The target is Immunity protein 53 from Pseudomonadota: MKQFNSLSELLNNSHYLNHNEWIYTNLDLWHQNPNDCIFYYITDDYINNLNDDEVYLDDEGLEMPIAVQSLNLGSFLIIGEIAYIYDKNDKNIDKTIDEINHYREFDGFL

The starting design is an 84-residue minibinder: RRRRRGEEDELAEFLRGVRPLIFQIEREDAEAGVPEDPESQARRVRRLRERIREHMPDAAEGDGLVDRAVEAYARLLAERLAAQ

The site mixes exposed hydrophobic side chains with acidic ones. The binder's first helix runs from the target's Trp22, Tyr24 and Leu62, past Ile78, to a target helix bearing Gly80, Glu81 and Tyr84. Its first and fourth helices both meet the target's C-terminal loop at Phe109, and its arginine-rich N-terminal tail reaches the target's Asp44 and Glu60. All structures and outcomes here are computational predictions of the interface, not measurements. Every change is in the binder, and the residues named as its contacts belong to the target.

## Candidate 1: positions 19 and 76

The changes are arginine 19 to lysine and leucine 76 to lysine. Arg19 lies against the target's Trp22 and pairs with Glu81, while Leu76 touches Phe109. Against the starting design, the pair is predicted to make a better binder, which becomes the parent for further changes.

Lys19 keeps both partners, Lys76 meets Asp107, and the binder's Arg80 gains a hydrogen bond to that aspartate's backbone. Positive charge plausibly suits this acidic loop, though neither change is tested alone.

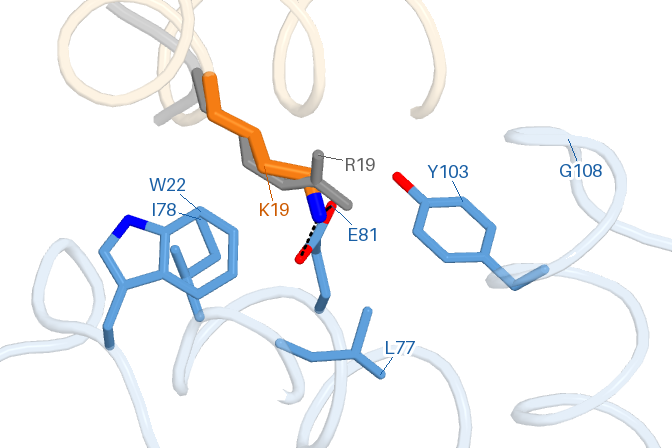
Arginine 19 (gray) to lysine (orange), with target residues including Trp22, Ile78 and Glu81 in blue. Each close-up shows one of several predicted models, with close polar atoms joined by dashes; the text goes by what most predictions agree on, which may be fewer bonds.

## Candidate 2: positions 23 and 31

Phenylalanine 23 goes to glutamate and glutamate 31 to isoleucine. Phe23 sits among the target's Ile78, Gly80, Glu81, Tyr84 and Phe109, and Glu31 touches Tyr84. With both changes, binding is expected to fall far below the parent's.

No reliable complex emerges. A carboxylate in a largely hydrophobic patch beside Glu81 is a likely cost, but Ile31 may contribute.

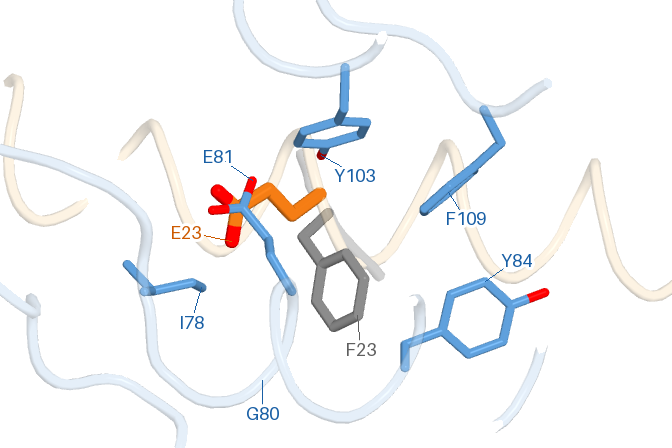
Phenylalanine 23 to glutamate, with the target's Ile78, Glu81, Tyr84 and Phe109.

## Candidate 3: positions 23, 76 and 80

This candidate combines phenylalanine 23 to leucine, lysine 76 to aspartate and arginine 80 to leucine. Phe23 occupies the patch around Ile78, Lys76 touches Asp107, and Arg80 hydrogen-bonds to the backbone of Phe106 and Asp107. Predicted binding goes down sharply, so the parent stays.

The binder cannot be placed with confidence. Losing a ring, putting an acid near Asp107 and removing hydrogen-bond donors could each matter.

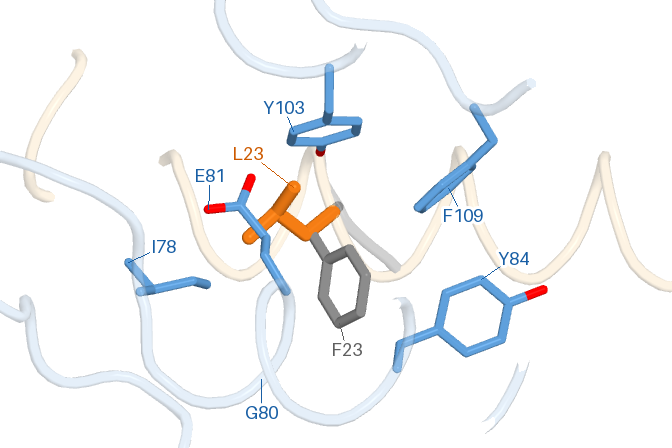
Phenylalanine 23 to leucine, with the target's Ile78, Tyr84 and Phe109.

## Candidate 4: position 23

Phenylalanine 23 to asparagine replaces only the ring lying between the target's Ile78, Tyr84 and Phe109. We'd expect binding to be far weaker than the parent's, and the change is dropped.

There is no dependable pose, and this time the loss belongs to position 23. A small polar amide probably cannot cover the nonpolar surface that the ring buries.

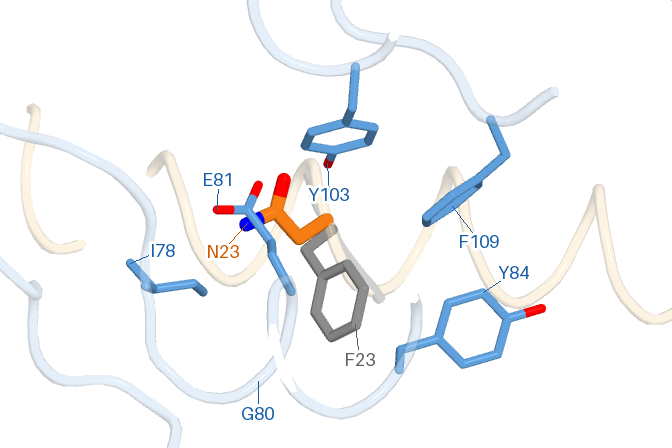
Phenylalanine 23 to asparagine, with the target's Ile78, Gly80 and Tyr84.

## Candidate 5: positions 16, 27 and 76

The changes are arginine 16 to isoleucine, arginine 27 to histidine and lysine 76 to glutamate. Arg16 rests on Trp22 and Leu62 and hydrogen-bonds to Tyr24 and Ser75; Arg27 touches Tyr84, and Lys76 touches Asp107. Against the parent, the set is predicted to leave a far poorer binder and is discarded.

The bound arrangement is uncertain. Isoleucine's side chain cannot hydrogen-bond and glutamate may repel Asp107, but the three effects cannot be separated.

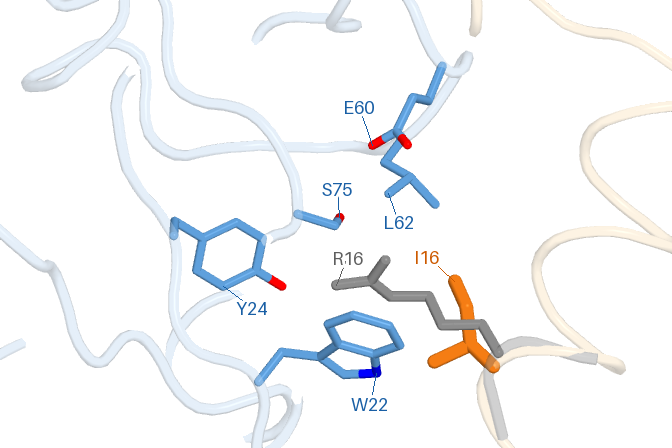
Arginine 16 to isoleucine, with the target's Trp22, Tyr24 and Ser75.

## Candidate 6: position 16

Arginine 16 to histidine alters the residue that contacts the target's Trp22, Tyr24, Leu62 and Ser75. Binding is expected to increase, and this candidate becomes the parent.

His16 keeps those contacts, including both hydrogen bonds, and adds side-chain and backbone hydrogen bonds to Trp22. Elsewhere in the binder, Asp9 reaches Gly61, Glu13 reaches Leu62, and Lys19 gains a salt bridge to Asp107. The compact, polar ring may let the helix settle closer.

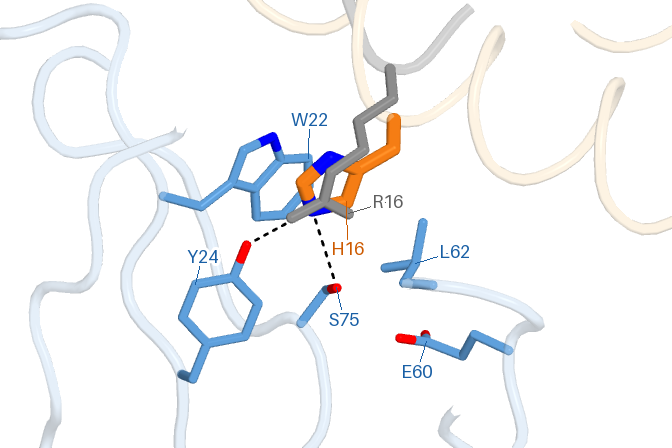
Arginine 16 to histidine, with the target's Trp22, Tyr24, Leu62 and Ser75.

## Candidate 7: position 9

Aspartate 9 to glutamine neutralizes a residue touching the target's Gly61. Predicted binding stays about the same, and the parent is retained.

Gln9 touches Leu57 instead, and the binder's Arg3 forms salt bridges with Asp52 and Glu63. Such pairs may be worth little on a flexible, exposed tail.

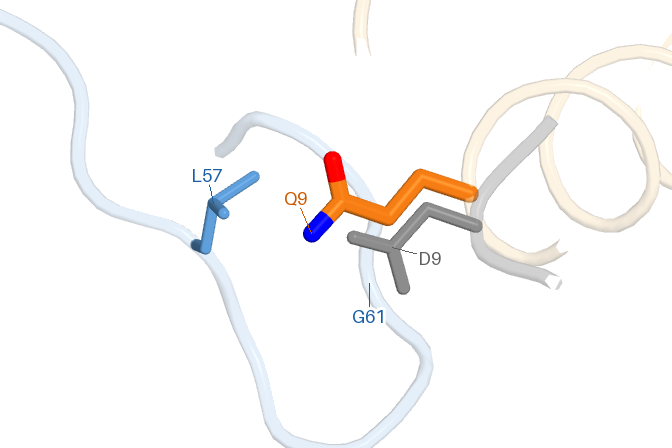
Aspartate 9 to glutamine, with the target's Leu57 and Gly61.

## Candidate 8: positions 1, 5 and 9

Arginine 1 to asparagine and arginine 5 to lysine join aspartate 9 to glutamine. Arg1 contacts Leu50, Asn51 and Val55 and pairs with Asp52 and Glu63. Arg5 lies on Leu57 and Glu63 and hydrogen-bonds to the backbone of Gly61, which Asp9 also touches. We'd expect binding on par with the parent's, so nothing carries forward.

Asn1 has no lasting contact, Lys5 grazes Glu63, and Gln9 meets Leu57. Shedding so much without a clear penalty suggests that these tail contacts contribute little.

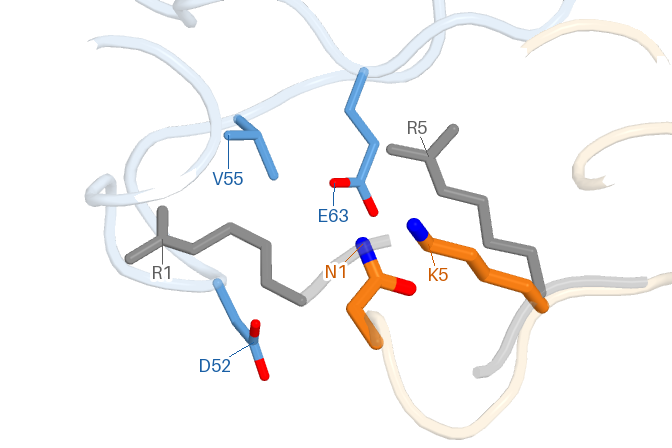
Arginine 1 to asparagine and arginine 5 to lysine, with the target's Asp52, Val55 and Glu63.

## Candidate 9: position 19

Lysine 19 to leucine replaces a side chain that lies along Trp22 and Ile78 and bridges Glu81 and Asp107. The change is predicted to give a far poorer binder than the parent and is not kept.

No convincing complex is found. Leucine offers hydrocarbon but no charge, whereas both arginine and lysine pair with Glu81, so the position probably needs a cation.

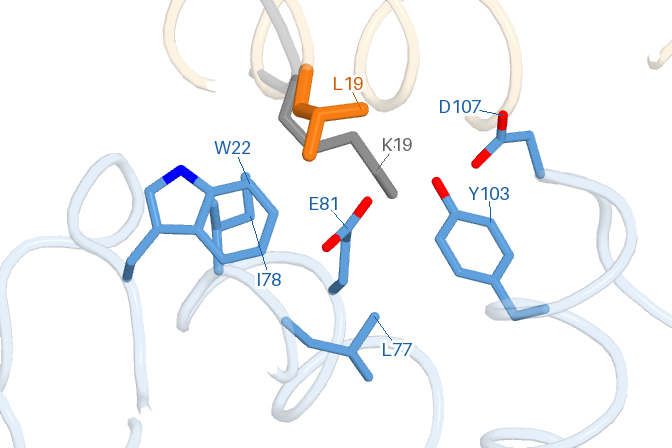
Lysine 19 to leucine, with the target's Trp22, Glu81 and Asp107.

## Candidate 10: positions 5 and 9

Arginine 5 goes to lysine and aspartate 9 to glutamine. Both old residues contact Gly61, and Arg5 also touches Leu57 and Glu63. Binding is expected to stay level with the parent, which remains in place.

Lys5 only brushes Glu63, and Gln9 touches Leu57. The binder's Arg3 pairs with Glu63 while its Glu13 approaches the same acid, so small gains and losses may cancel.

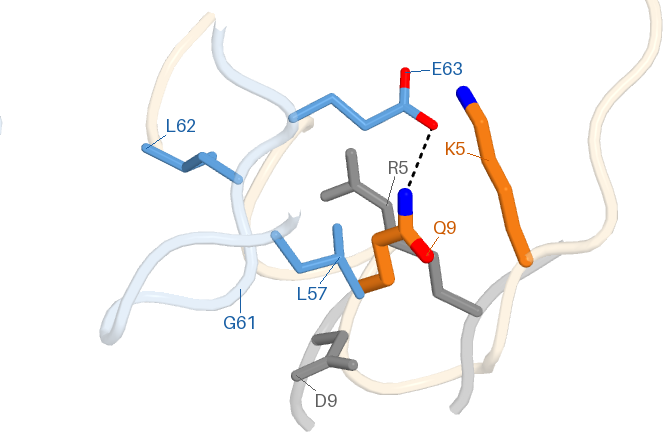
Aspartate 9 to glutamine and arginine 5 to lysine, with the target's Leu57, Gly61 and Glu63.

## Candidate 11: positions 31 and 76

The changes are glutamate 31 to phenylalanine and lysine 76 to glutamate. Glu31 touches Tyr84, and Lys76 lies against Phe106 and Asp107. Modelled binding drops steeply, and the parent stays.

Phe31 finds no stable partner, and Glu76 sits against Phe109. The binder's Ala30, Arg80 and Ala83 lose contacts with Phe109, Gly108 and Phe106, respectively. Repulsion from this acidic segment would fit, though losing the Tyr84 contact may also count.

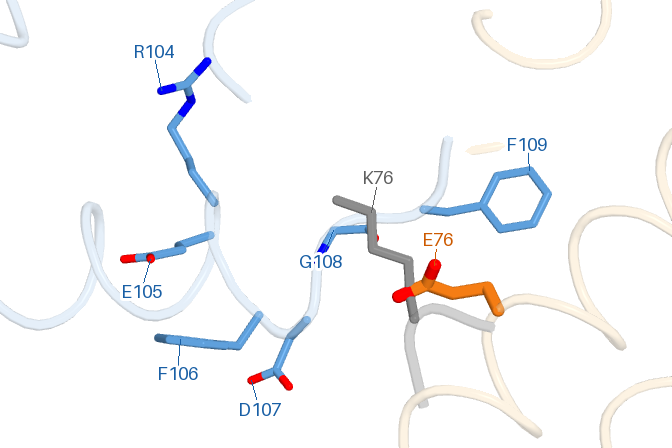
Lysine 76 to glutamate, with the target's Glu105, Phe106, Asp107 and Phe109.

## Candidate 12: positions 16, 26 and 83

This candidate takes histidine 16 to phenylalanine, glutamate 26 to valine and alanine 83 to glycine. His16 hydrogen-bonds to Trp22, Tyr24 and Ser75; Glu26 touches Phe109, and Ala83 touches Phe106. We'd expect much weaker binding than the parent's, and the set is dropped.

Phe16 fits against Trp22, Leu62 and Ser75 without hydrogen bonds. Val26 keeps Phe109, Gly83 loses Phe106, and the binder's Arg80 loses its bond to Asp107. A ring alone may be insufficient at position 16, but valine and glycine could also weaken their helices.

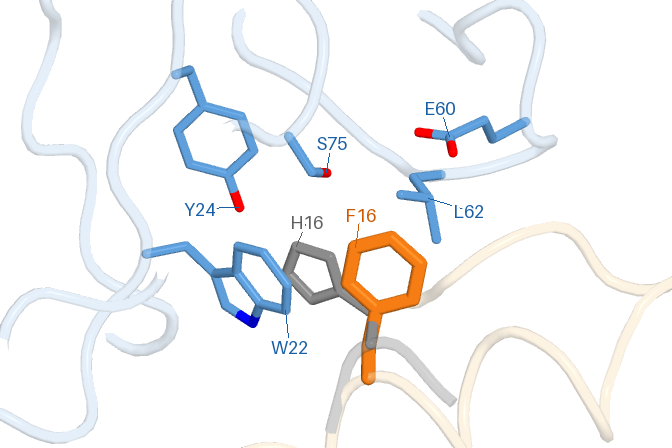
Histidine 16 to phenylalanine, with the target's Trp22, Tyr24 and Ser75.

## Candidate 13: positions 1, 5 and 30

Arginine 1 to asparagine and arginine 5 to lysine come with alanine 30 to histidine. The arginines contact the target around Asp52, Leu57 and Glu63, and Ala30 touches Phe109. The combination is predicted to make a better binder and becomes the parent.

His30 spans Tyr84, Lys88 and Phe109. Asn1 holds no contact, Lys5 touches Leu57, and the binder's Arg3 gains Leu57 and the Asp58 backbone, while its Glu13 leaves Leu62. The tail changes make little difference in candidate 8, so the wider reach of His30 is a plausible explanation, although no candidate isolates it.

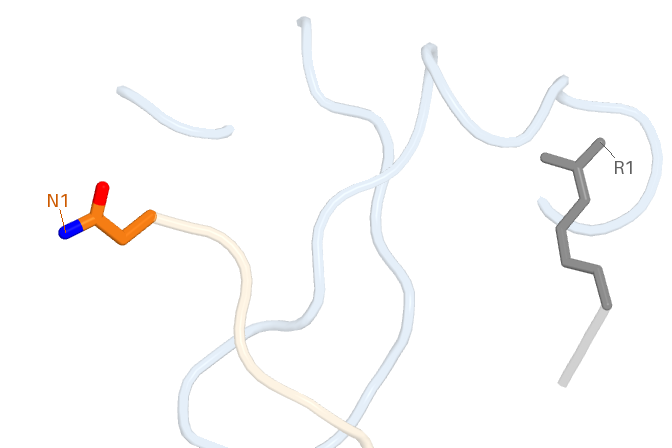
Arginine 1 to asparagine, with no target residue near enough to draw.

## Candidate 14: positions 9, 41 and 83

The changes are aspartate 9 to glutamine, glutamine 41 to alanine and alanine 83 to leucine. Asp9 touches Gly61 and Ala83 touches Phe106; Gln41, in the second helix, has no regular partner. Binding is expected to hold level, and the parent stands.

Gln9 meets Leu57, Ala41 stays off the interface, and the binder's Arg3 loses its contacts. Leu83 still touches only Phe106, so its extra bulk apparently adds little.

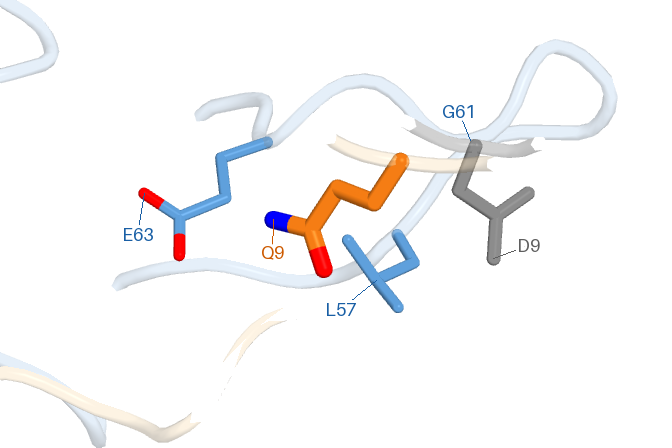
Aspartate 9 to glutamine, with the target's Leu57, Gly61 and Glu63.

## Candidate 15: position 23

Phenylalanine 23 to methionine puts a flexible chain where the ring meets Ile78, Gly80, Glu81, Tyr84 and Phe109. Predicted binding falls a long way, and the change is discarded.

No pose is trustworthy. Hydrophobicity alone seems insufficient: the surface over Gly80, which has no side chain, probably favors a flat, rigid ring.

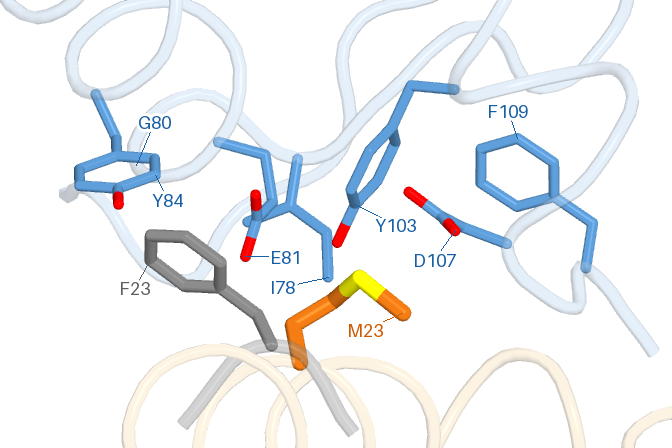
Phenylalanine 23 to methionine, with the target's Gly80, Tyr84 and Phe109.

## Candidate 16: positions 20, 26 and 79

Proline 20 goes to glutamate, glutamate 26 to valine and glutamate 79 to arginine. Pro20 rests on the target's Asn20 and Ile78, Glu26 touches Phe109, and Glu79 grazes Phe106. We'd expect binding far weaker than that of the parent, which stays.

The binder shifts, and Glu20 only skims proline's partners. Val26 and Arg79 retain the old contacts, but the binder's Lys76 loses a hydrogen bond to Glu105. Proline's snug fit may matter, although Val26 also appears in candidate 12 and could share the blame.

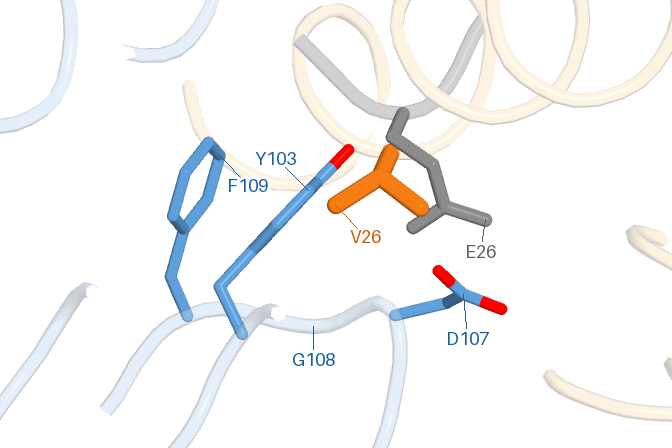
Glutamate 26 to valine, with the target's Tyr103, Asp107 and Phe109.

## Candidate 17: positions 9 and 74

Aspartate 9 to glutamine is paired with alanine 74 to glycine. Asp9 touches Gly61, and Ala74 has no persistent target contact. Against the parent, binding is predicted to be essentially unchanged, and neither change is kept.

Gln9 touches Leu57 and hydrogen-bonds to Glu63, while Gly74 remains out of contact. The new bond may be offset as the binder's Glu13 nears Glu63 and its Arg3 lets go.

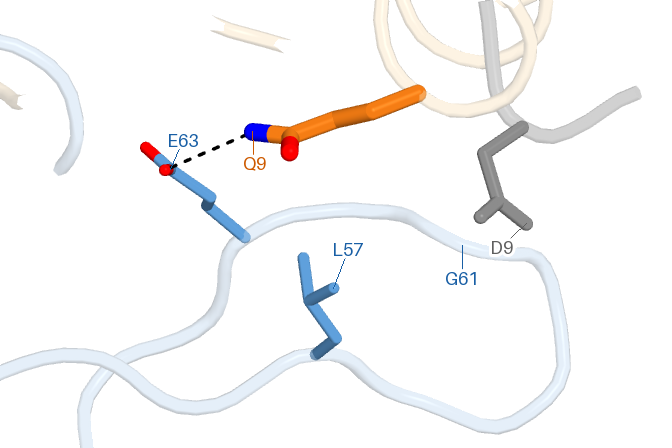
Aspartate 9 to glutamine, beside the target's Leu57, Gly61 and Glu63.

## Candidate 18: positions 27 and 76

Arginine 27 to glutamate and lysine 76 to glutamate reverse two charges. Arg27 lies on Tyr84, and Lys76 hydrogen-bonds to the Glu105 backbone. Binding is expected to decrease greatly, so the parent is retained.

The complex is too uncertain to describe. Added negative charge probably suits this acidic surface poorly, though either position could be responsible.

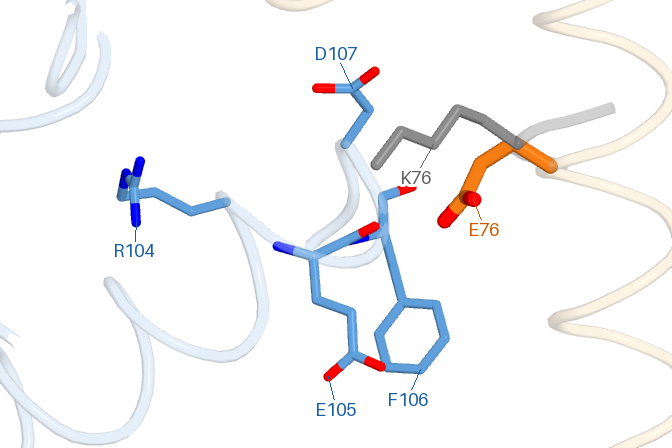
Lysine 76 to glutamate, with the target's Glu105, Phe106 and Asp107.

## Candidate 19: position 23

Phenylalanine 23 to arginine puts a cation in place of the ring among Ile78, Glu81, Tyr84 and Phe109. Computed binding goes down sharply, and the parent stays.

The binder adopts a different pose. Arg23 pairs with Glu81 and Asp107, touches Leu77, and hydrogen-bonds to the backbone of the target's Phe76 and Tyr103, but lies near the like-charged Arg104. These contacts apparently cannot replace the aromatic packing.

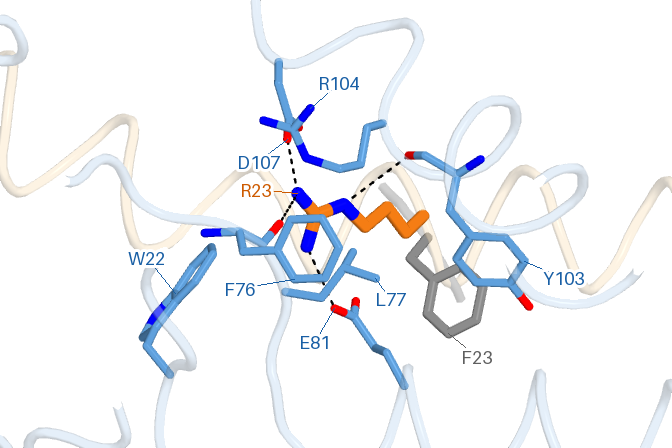
Phenylalanine 23 to arginine, with the target's Glu81, Tyr103, Arg104 and Asp107.

## The final design and what the target favors

The best design overall is candidate 13: NRRRKGEEDELAEFLHGVKPLIFQIEREDHEAGVPEDPESQARRVRRLRERIREHMPDAAEGDGLVDRAVEAYARKLAERLAAQ

It carries arginine 1 to asparagine, arginine 5 to lysine, arginine 16 to histidine, arginine 19 to lysine, alanine 30 to histidine and leucine 76 to lysine. It is predicted to bind far better than the starting design, with a confidently modelled interface.

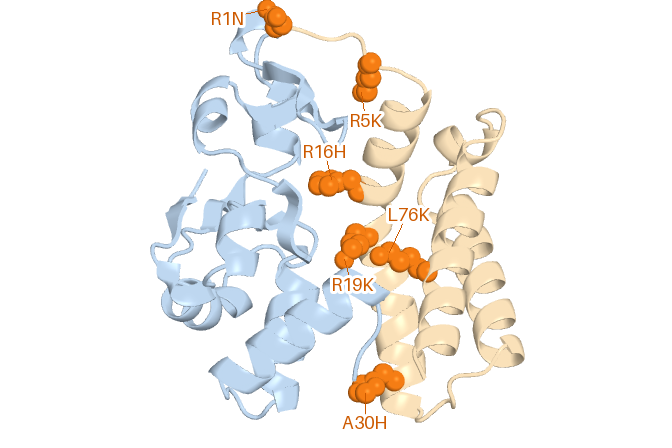
The final complex, with the target in pale blue, the binder in pale orange and side chains that differ from the start as orange spheres.

The predictions favor an interface carried by the binder's first helix, with the clearest evidence at three positions. Position 16 suits histidine, a compact ring that hydrogen-bonds to the target's Trp22, Tyr24 and Ser75. Position 19 wants a long cation such as lysine between the target's Glu81 and Asp107; leucine does not substitute. Position 23 wants phenylalanine against the target's Ile78, Gly80, Tyr84 and Phe109, and asparagine, methionine and arginine each fare far worse.

Evidence from combined changes is less certain. It favors histidine at binder position 30, keeping Pro20, Glu26, Arg27 and Glu31, and having the basic donors Lys76 and Arg80 face the target backbone from Glu105 to Asp107. An acid at position 76 is best avoided, since every candidate carrying one is predicted to bind far more weakly. The changes tried at binder positions 1, 5, 9, 41 and 74 appear tolerated, and extra contacts from the tail bring no clear predicted gain by themselves.